Interviewer: The target is a barstar (barnase inhibitor) domain-containing protein from Actinomycetes: MIADLPEGESVAATTDRLRRDGRAVDLVPEAADKGELLDAFARALSLPAYFGHNLDALNDSLGDLHPGEPTTVVWLAGRIERDDPKLYGTVRQILEQSLPNDVDVLICHR

The starting nanobody, numbered sequentially along its chain, is: QVQLVETGGGLVQPGGSLKLSCAASGSISSFIVMGWYRQAPGKQRELVATMYSNGSTYSEDSVKGRFTISRDNAKNTVYLQMNSLKPEDTAVYYCNALELGRYDEDYWGQGTQVTVSS

Predicted structure:
């Protein structure tokens, strides 16, 4: 489901290990604001072109995810967590409530 | 339509305590994020503390250890316990909430004044 990458652990090494273990790994890179964050999730999760680019749309889209294989999303959340803690916590709640069972999220706080 | 009403503000001396309350017109069990913001004269509104539905909290660095956010679902109320108050805590304090399924629409209270002065 959701876990935090321990401080000091390499994102690249963790990504390589997960892929060797047979998981798909998608990256949500650092974002400066809500719009960039939503764009990054849309790309990482291959959300459809009609994605509404808002938090309610993200929540609904997570419920419809069918990746067809075990998937880990690596979320680089450090910047959003520092700059907009409420947004960070809201997105974390959406992920905790709405991720399908075959999708994990690994949060990097760096 | 949900309404949030803050109470508990007032004038207090440095080092004193206040407990702010935010009463909701509906059940707070539907709120996934609740929190407190403050706005001092001439400054932008800033996040003070927030509570998520899983019970975890965030507090800004200048209030950590002094302010505690809590909730009472039976009373539909969120609290901010403010201890060791300083003149720099003087502001209008606002309650804020996000409802399940309406993450893009914030509810705001009218604000309550907190003044920390000798």

All structures and binding outcomes here are computed predictions, not measurements.

The first design is Leu98Ile, in the binder's CDR3, where leucine rests against the target's Lys86 and Thr90. What happens?

Designer: The mutation is predicted to boost binding, so it enters the parent sequence, the best design so far. Isoleucine stays against Lys86 and gives up Thr90. Its branched shape may fit better, though the contacts alone don't explain the gain.

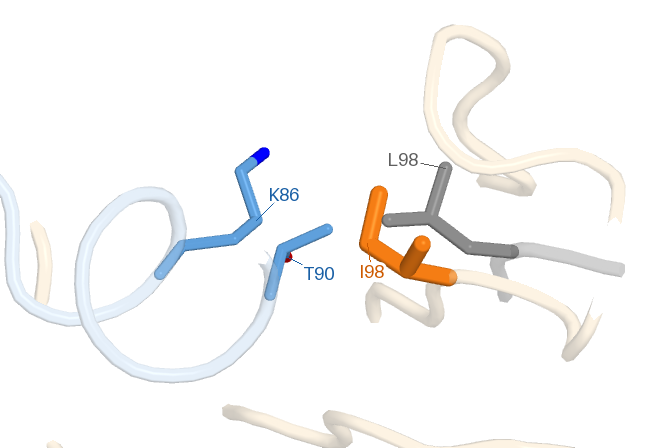
Leu98Ile, with the old side chain gray, the new one orange, and target residues Lys86 and Thr90 blue. These views use one predicted model apiece and draw its polar contacts as dashes; the text follows the consensus of the predictions, so the two can differ.

Interviewer: Next come Ser53Thr, Ile98Gln and Asp104Leu. Ser53, in CDR2, hydrogen-bonds to target Gln93, and Ile98 touches Lys86. Asp104, in CDR3, forms a salt bridge with target Lys34, lies against target Asn54 and Leu55, and bonds to the backbone of Leu55 and Asp56.

Designer: Predicted affinity is far lower, and the binder can't be placed reliably. Leucine can't reproduce the aspartate's polar bonds, which is a plausible cause, but the other mutations may share the blame.

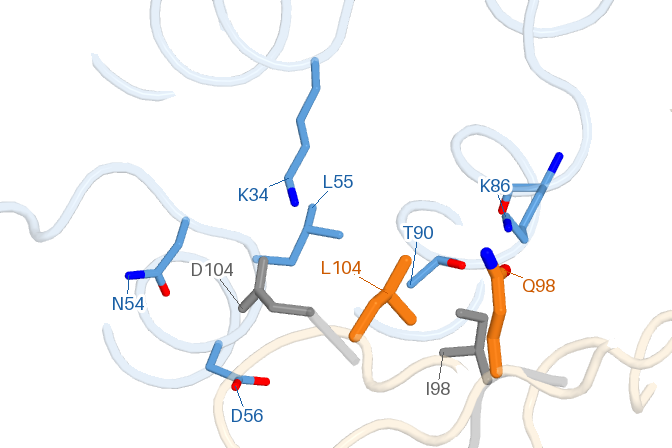
Asp104Leu and Ile98Gln overlaid on the parent pose, with target Lys34, Asn54, Leu55, Asp56, Lys86 and Thr90.

Interviewer: What about Ser53Asn with Asp106Glu? The serine bonds to target Gln93, and the CDR3 aspartate pairs with target Lys86.

Designer: Predicted binding is greatly reduced. Both new residues keep those partners, and contacts appear elsewhere, but binder Tyr103 loses its hold on target Leu55 and Asp56. The longer side chains may shift the binder as they preserve their own bonds.

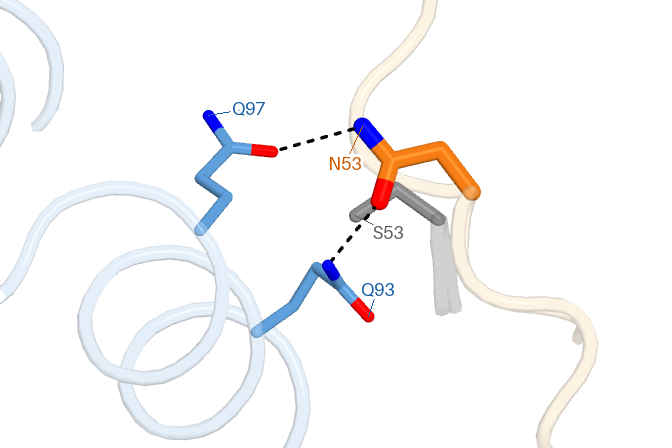
Ser53Asn near target Gln93 and Gln97, with the parent overlaid on the new pose.

Interviewer: Now Ser53Glu joins Tyr103Ile. Ser53 has its Gln93 bond, while Tyr103, in CDR3, lies against target Leu55, Asn59, Thr90 and Ile94 and bonds through its backbone to Asp56.

Designer: This design is inferior by the score. Glu53 bonds to target Gln97 and, through its backbone, to Gln93. Ile103 keeps most of the tyrosine's partners, though not Thr90. With so much preserved, the cause is unclear.

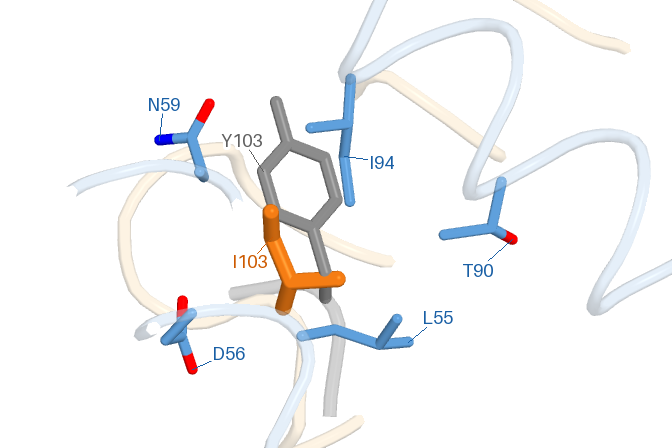
Tyr103Ile among target Leu55, Asp56, Asn59, Thr90 and Ile94.

Interviewer: How do Thr50Trp and Arg102His fare? Thr50, in CDR2, has no lasting contact, and Arg102, in CDR3, only grazes target Asp56.

Designer: They are predicted to diminish binding sharply. Trp50 reaches target Lys86, while His102 remains marginal. A bulky ring might crowd a lysine that the binder already surrounds, but neither mutation is tested alone.

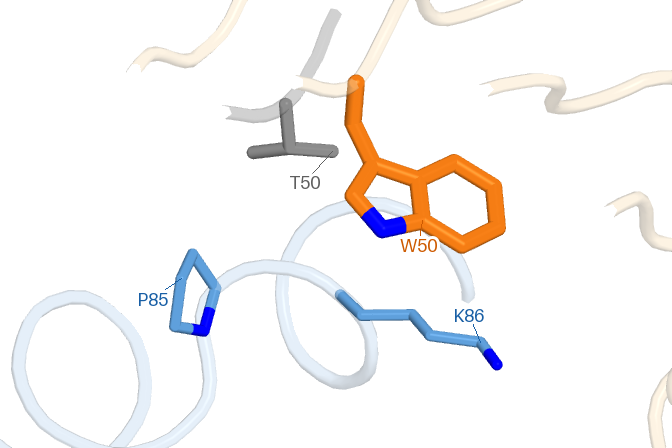
Thr50Trp beside target Pro85 and Lys86.

Interviewer: Tyr52Trp and Asn54Asp both sit in CDR2. Tyr52 bonds to the backbone of target Pro85 and touches Pro85, Tyr88 and Gly89. Binder Asn54 just brushes target Arg92.

Designer: Predicted affinity is higher, and both join the parent sequence. Trp52 spreads across target Pro85, Lys86, Gly89 and Gln93 and hydrogen-bonds to Thr90. Asp54 bonds to Gln93 despite the nearby negative charge of target Glu96, and the binder's framework Tyr37 gains a bond to Lys86. The larger ring probably suits the space over Gly89, which has no side chain, although the credit belongs to the pair.

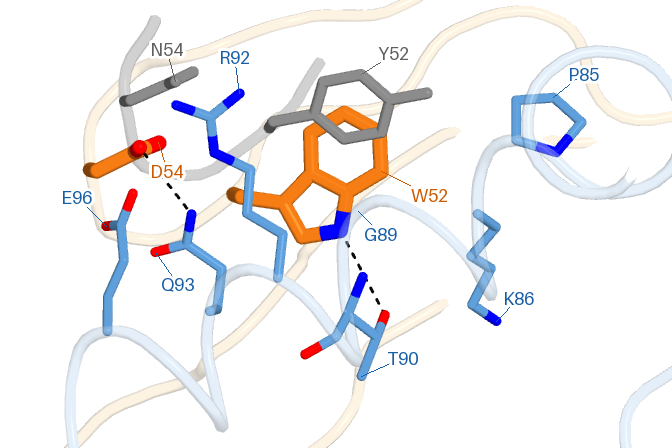
Tyr52Trp and Asn54Asp with target Pro85, Lys86, Gly89, Thr90, Arg92, Gln93 and Glu96.

Interviewer: Then come Tyr58Leu and Asp104Glu. Tyr58, in CDR2, rests on target Pro85, and Asp104 holds target Lys34 and the backbone of Leu55 and Asp56.

Designer: By the score, this is far inferior. Leu58 still meets Pro85, and Glu104 keeps the salt bridge but loses the Asp56 backbone bond. Binder Tyr37 and Trp52 also lose some packing. The site may need aspartate's shorter reach, or the proline may prefer an aromatic neighbor.

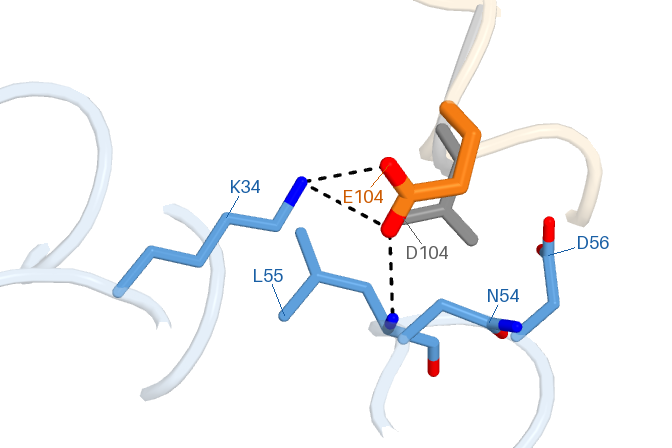
Asp104Glu with target Lys34, Asn54, Leu55 and Asp56.

Interviewer: What follows from Asp54Asn and Tyr103Lys? Asp54 bonds to target Gln93. Tyr103 now covers target Leu55, Asp56, Asn59 and Ile94 and bonds to Gln97.

Designer: Predicted binding is much reduced, with no dependable model of the complex. Placing a charge against the nonpolar Leu55 and Ile94 may be costly, though the reversal at binder position 54 could contribute.

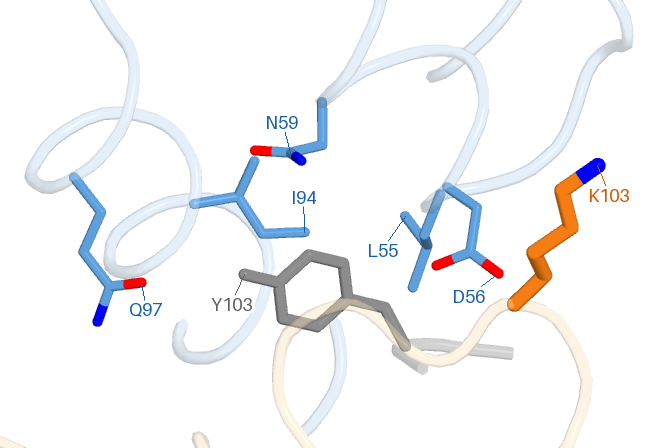
Tyr103Lys overlaid on the parent pose, with target Leu55, Asp56, Asn59, Ile94 and Gln97.

Interviewer: Consider Ser29Val, Ser53Leu and Arg102Lys. Ser29, in CDR1, has no stable contact, Ser53 bonds to target Gln93, and Arg102 skims target Asp56.

Designer: Predicted binding is improved, and all three pass into the parent sequence. Val29 makes no lasting contact, Leu53 only brushes target Gln93 and Gln97, and Lys102 stays peripheral. A hydrogen bond goes without an evident replacement, so the contacts don't account for this gain.

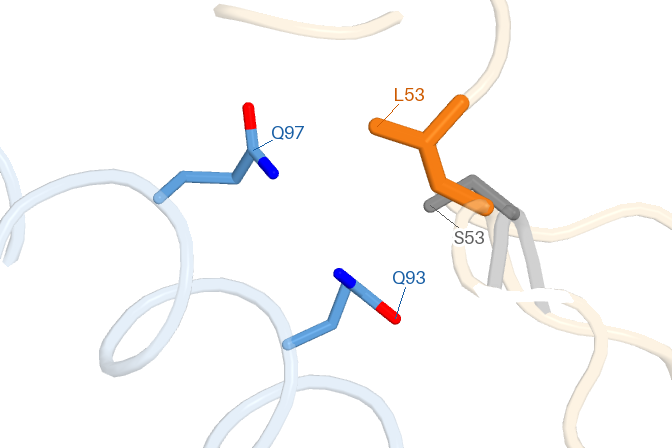
Ser53Leu beside target Gln93 and Gln97.

Interviewer: Lys102Glu comes alone, reversing the charge of a residue that hardly meets target Asp56. What does it do?

Designer: It is predicted to diminish binding greatly. Glu102 only grazes target Asn54 and Asp56, but binder Tyr103 loses Leu55, Asn59 and its Asp56 bond, while binder Ile32, Val33 and Leu100 gain contacts. The loop appears to rearrange, perhaps because the glutamate and Asp56 repel each other in this setting.

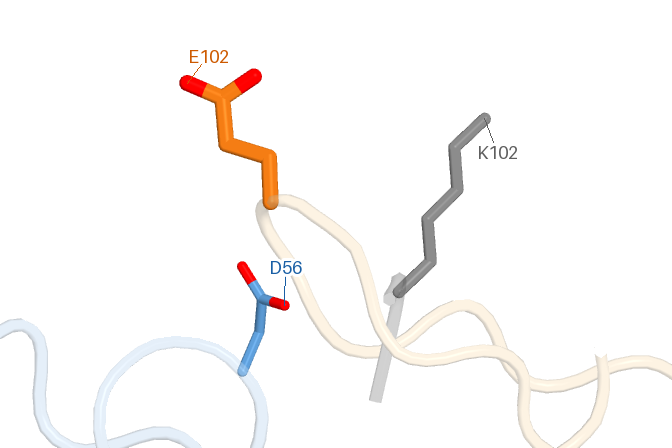
Lys102Glu near target Asp56, with the parent overlaid on the new pose.

Interviewer: Next are Trp52Tyr, Leu53Asn and Lys102Tyr. Trp52 covers target Lys86, Gly89 and Gln93 and bonds to Thr90, while the other two touch the target only lightly.

Designer: Predicted affinity is much lower. Tyr52 returns to the Pro85 backbone and lacks the Thr90 bond, and binder Asp54 loses its grip on Gln93. Asn53 and Tyr102 remain marginal. This suggests that tryptophan helps seat CDR2 along the helix, without isolating its effect.

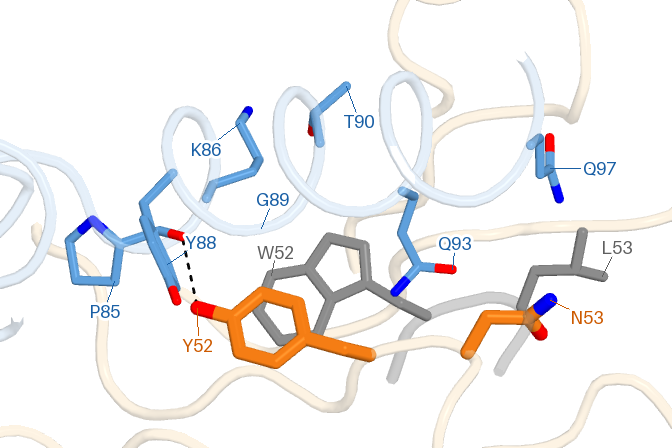
Trp52Tyr and Leu53Asn with target Pro85, Lys86, Tyr88, Gly89, Thr90, Gln93 and Gln97.

Interviewer: And Tyr103Leu by itself? The tyrosine lies on target Leu55, Asn59 and Ile94, with its backbone bonded to Asp56.

Designer: Predicted binding is essentially unchanged, and the parent sequence keeps tyrosine. Leucine preserves all those contacts and also leans on Asp56. Nonpolar bulk seems sufficient here, with no need for a ring or hydroxyl.

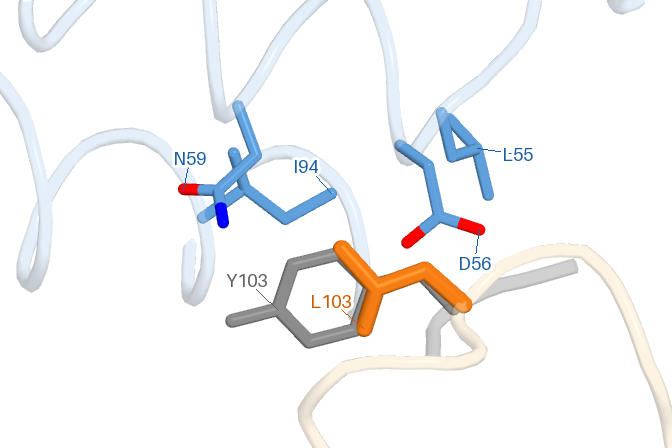
Tyr103Leu among target Leu55, Asp56, Asn59 and Ile94.

Interviewer: Another design combines Asp54Asn, Tyr103Asp and Asp106Asn. On the target, the old residues meet Gln93, the Leu55 and Ile94 patch, and Lys86, respectively.

Designer: It is far inferior by the score. Binder Asn54 adds bonds to target Gln93 and Glu96, but Asp103 abandons the patch and sits near the like-charged Asp56, and Asn106 loses Lys86. Those CDR3 losses plausibly outweigh the new bonds.

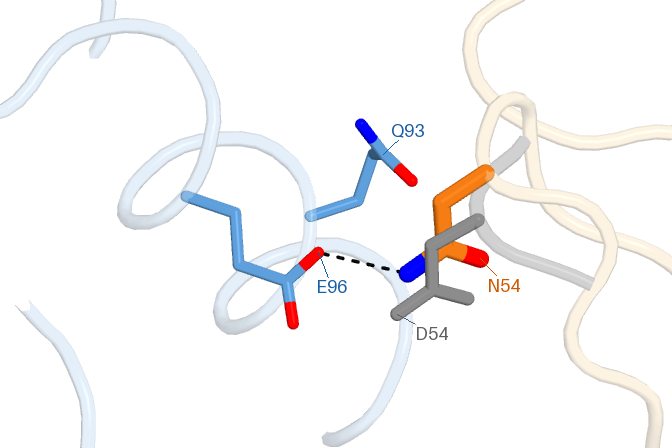
Asp54Asn beside target Gln93 and Glu96.

Interviewer: What of Ile98Leu, Lys102Glu and Tyr103Gly? Ile98 touches target Lys86, Lys102 grazes Asp56, and Tyr103 covers the same patch.

Designer: Predicted affinity is about the same, so the parent sequence stands. Gly103 keeps only the backbone bond to Asp56, Leu98 and Glu102 make faint contact, and binder Asp106 loses its salt bridge. Meanwhile, binder Ile32, Val33 and Leu100 settle against target Thr90, Lys86 and Leu55. Those contacts also appear with Lys102Glu alone, so they can't explain the difference. Perhaps glycine's flexibility lets the loop accommodate the glutamate while retaining the backbone bond.

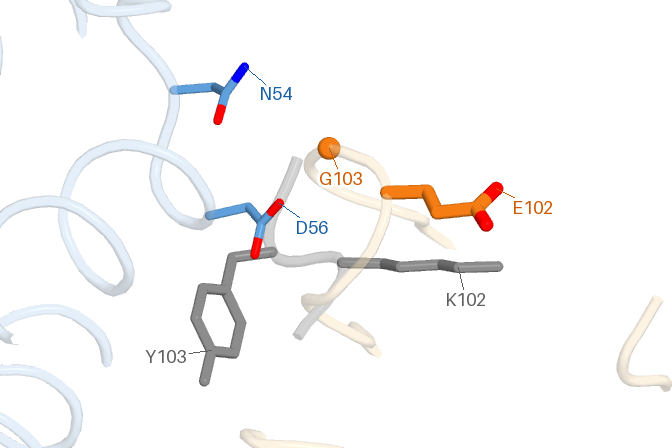
Tyr103Gly and Lys102Glu near target Asn54 and Asp56, with the parent overlaid on the new pose.

Interviewer: Leu53Ser, Asp54Asn and Lys102Arg each restore a starting residue. Leu53 brushes target Gln93 and Gln97, Asp54 holds Gln93 close to Glu96, and Lys102 skims Asp56.

Designer: Together they are predicted to diminish binding. Ser53 bonds to Gln93 and binder Asn54 to Glu96, while Arg102 stays peripheral. Binder Trp52 loses its packing against Gln93, which may matter more, since exposed hydrogen bonds often gain little over bonds to water.

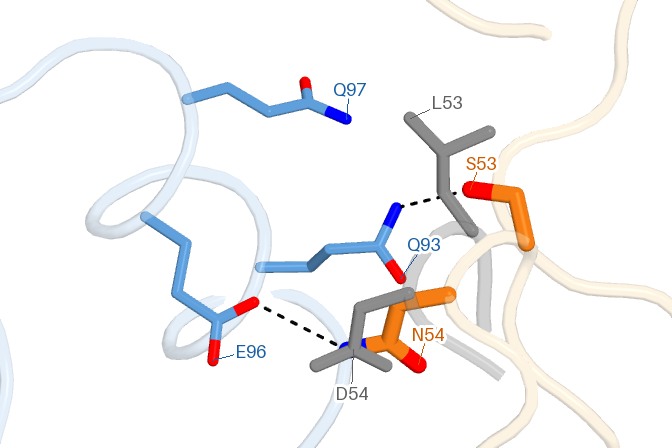
Asp54Asn and Leu53Ser with target Gln93, Glu96 and Gln97.

Interviewer: How about Tyr58Asn, Ile98Leu and Tyr103His? The old side chains rest on target Pro85, Lys86, and the Leu55 and Ile94 patch, respectively.

Designer: Predicted binding is sharply reduced. Asn58 leaves Pro85, Leu98 and His103 scarcely reach the target, and binder Asp104 loses its bond to the Asp56 backbone. Binder Ile32, Val33 and Leu100 again gain contacts, apparently too little to offset losses spread across the interface.

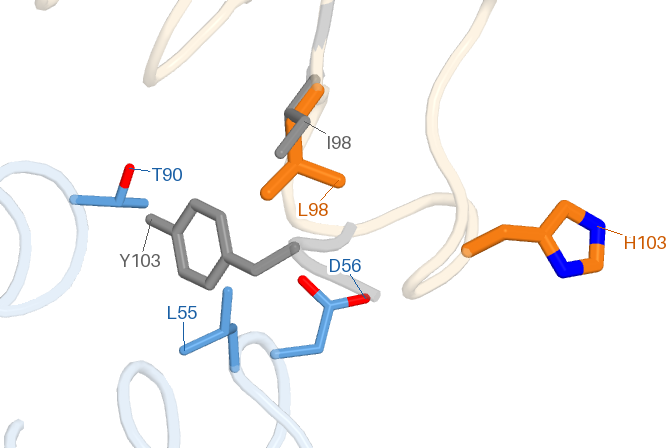
Tyr103His and Ile98Leu near target Leu55, Asp56 and Thr90, with the parent overlaid on the new pose.

Interviewer: Take Leu53Tyr, Gly101Glu and Asp106Tyr. Leu53 lightly meets target Gln93 and Gln97, Gly101 in CDR3 grazes target Asp56, and Asp106 pairs with Lys86.

Designer: Predicted affinity is far lower, and the pose is too uncertain to assign contacts. Possible causes include removing the lysine's charge partner, adding an acid near Asp56, and crowding by the new rings.

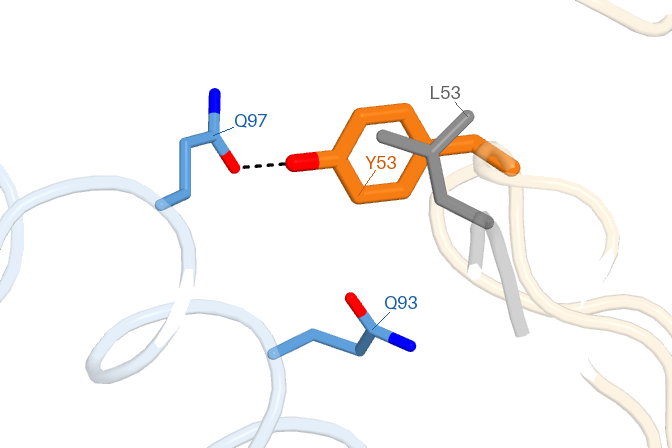
Leu53Tyr with target Gln93 and Gln97.

Interviewer: What does Asp106Gly do alone, given the aspartate's salt bridge to target Lys86?

Designer: Predicted binding is reduced. Gly106 has no lasting contact with the target, and nothing else at the interface changes appreciably. The salt bridge therefore seems useful in this parent sequence, though glycine may also loosen the loop.

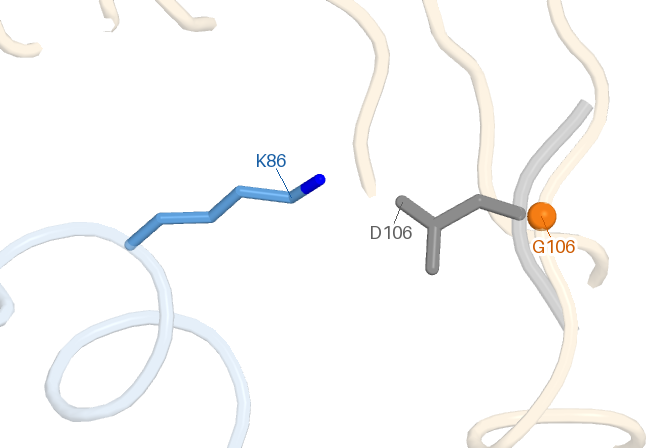
Asp106Gly beside target Lys86.

Interviewer: Which design is best overall?

Designer: It is the one carrying Ser29Val, Tyr52Trp, Ser53Leu, Asn54Asp, Leu98Ile and Arg102Lys. Its predicted binding is greatly improved over the start, and its interface is modelled with confidence.

Its sequence is: QVQLVETGGGLVQPGGSLKLSCAASGSIVSFIVMGWYRQAPGKQRELVATMWLDGSTYSEDSVKGRFTISRDNAKNTVYLQMNSLKPEDTAVYYCNAIELGKYDEDYWGQGTQVTVSS

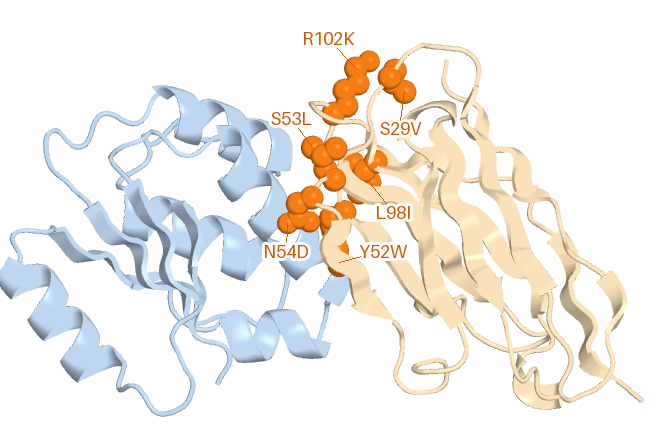
The whole final complex, with the target pale blue, the binder pale orange, and side chains that differ from the start as orange spheres.

Interviewer: So what does this target want from a binder?

Designer: Along the target helix from Pro85 to Gln93, the predictions favor broad aromatic packing, with binder Trp52 over Gly89 and Tyr58 on Pro85. They favor Leu53 and Asp54 alongside, though that evidence comes from combined mutations. Around target Lys86, they favor isoleucine at binder position 98, hydrogen bonds from Tyr37 and Asn96, and aspartate at 106.

At the neighboring site, they favor binder Asp104, a short acid that reaches both target Lys34 and the backbone of Leu55 and Asp56. Binder position 103 suits tyrosine or leucine against Leu55 and Ile94, with its backbone bonded to Asp56, while glycine is tolerated in one combination.

The predictions disfavor designs with a charge at binder position 103, a bulky ring at 50, a replacement for the aspartate at 104 or 106, or glutamate at 102 on its own. They also suggest that extra hydrogen bonds are seldom worth disturbing the existing packing.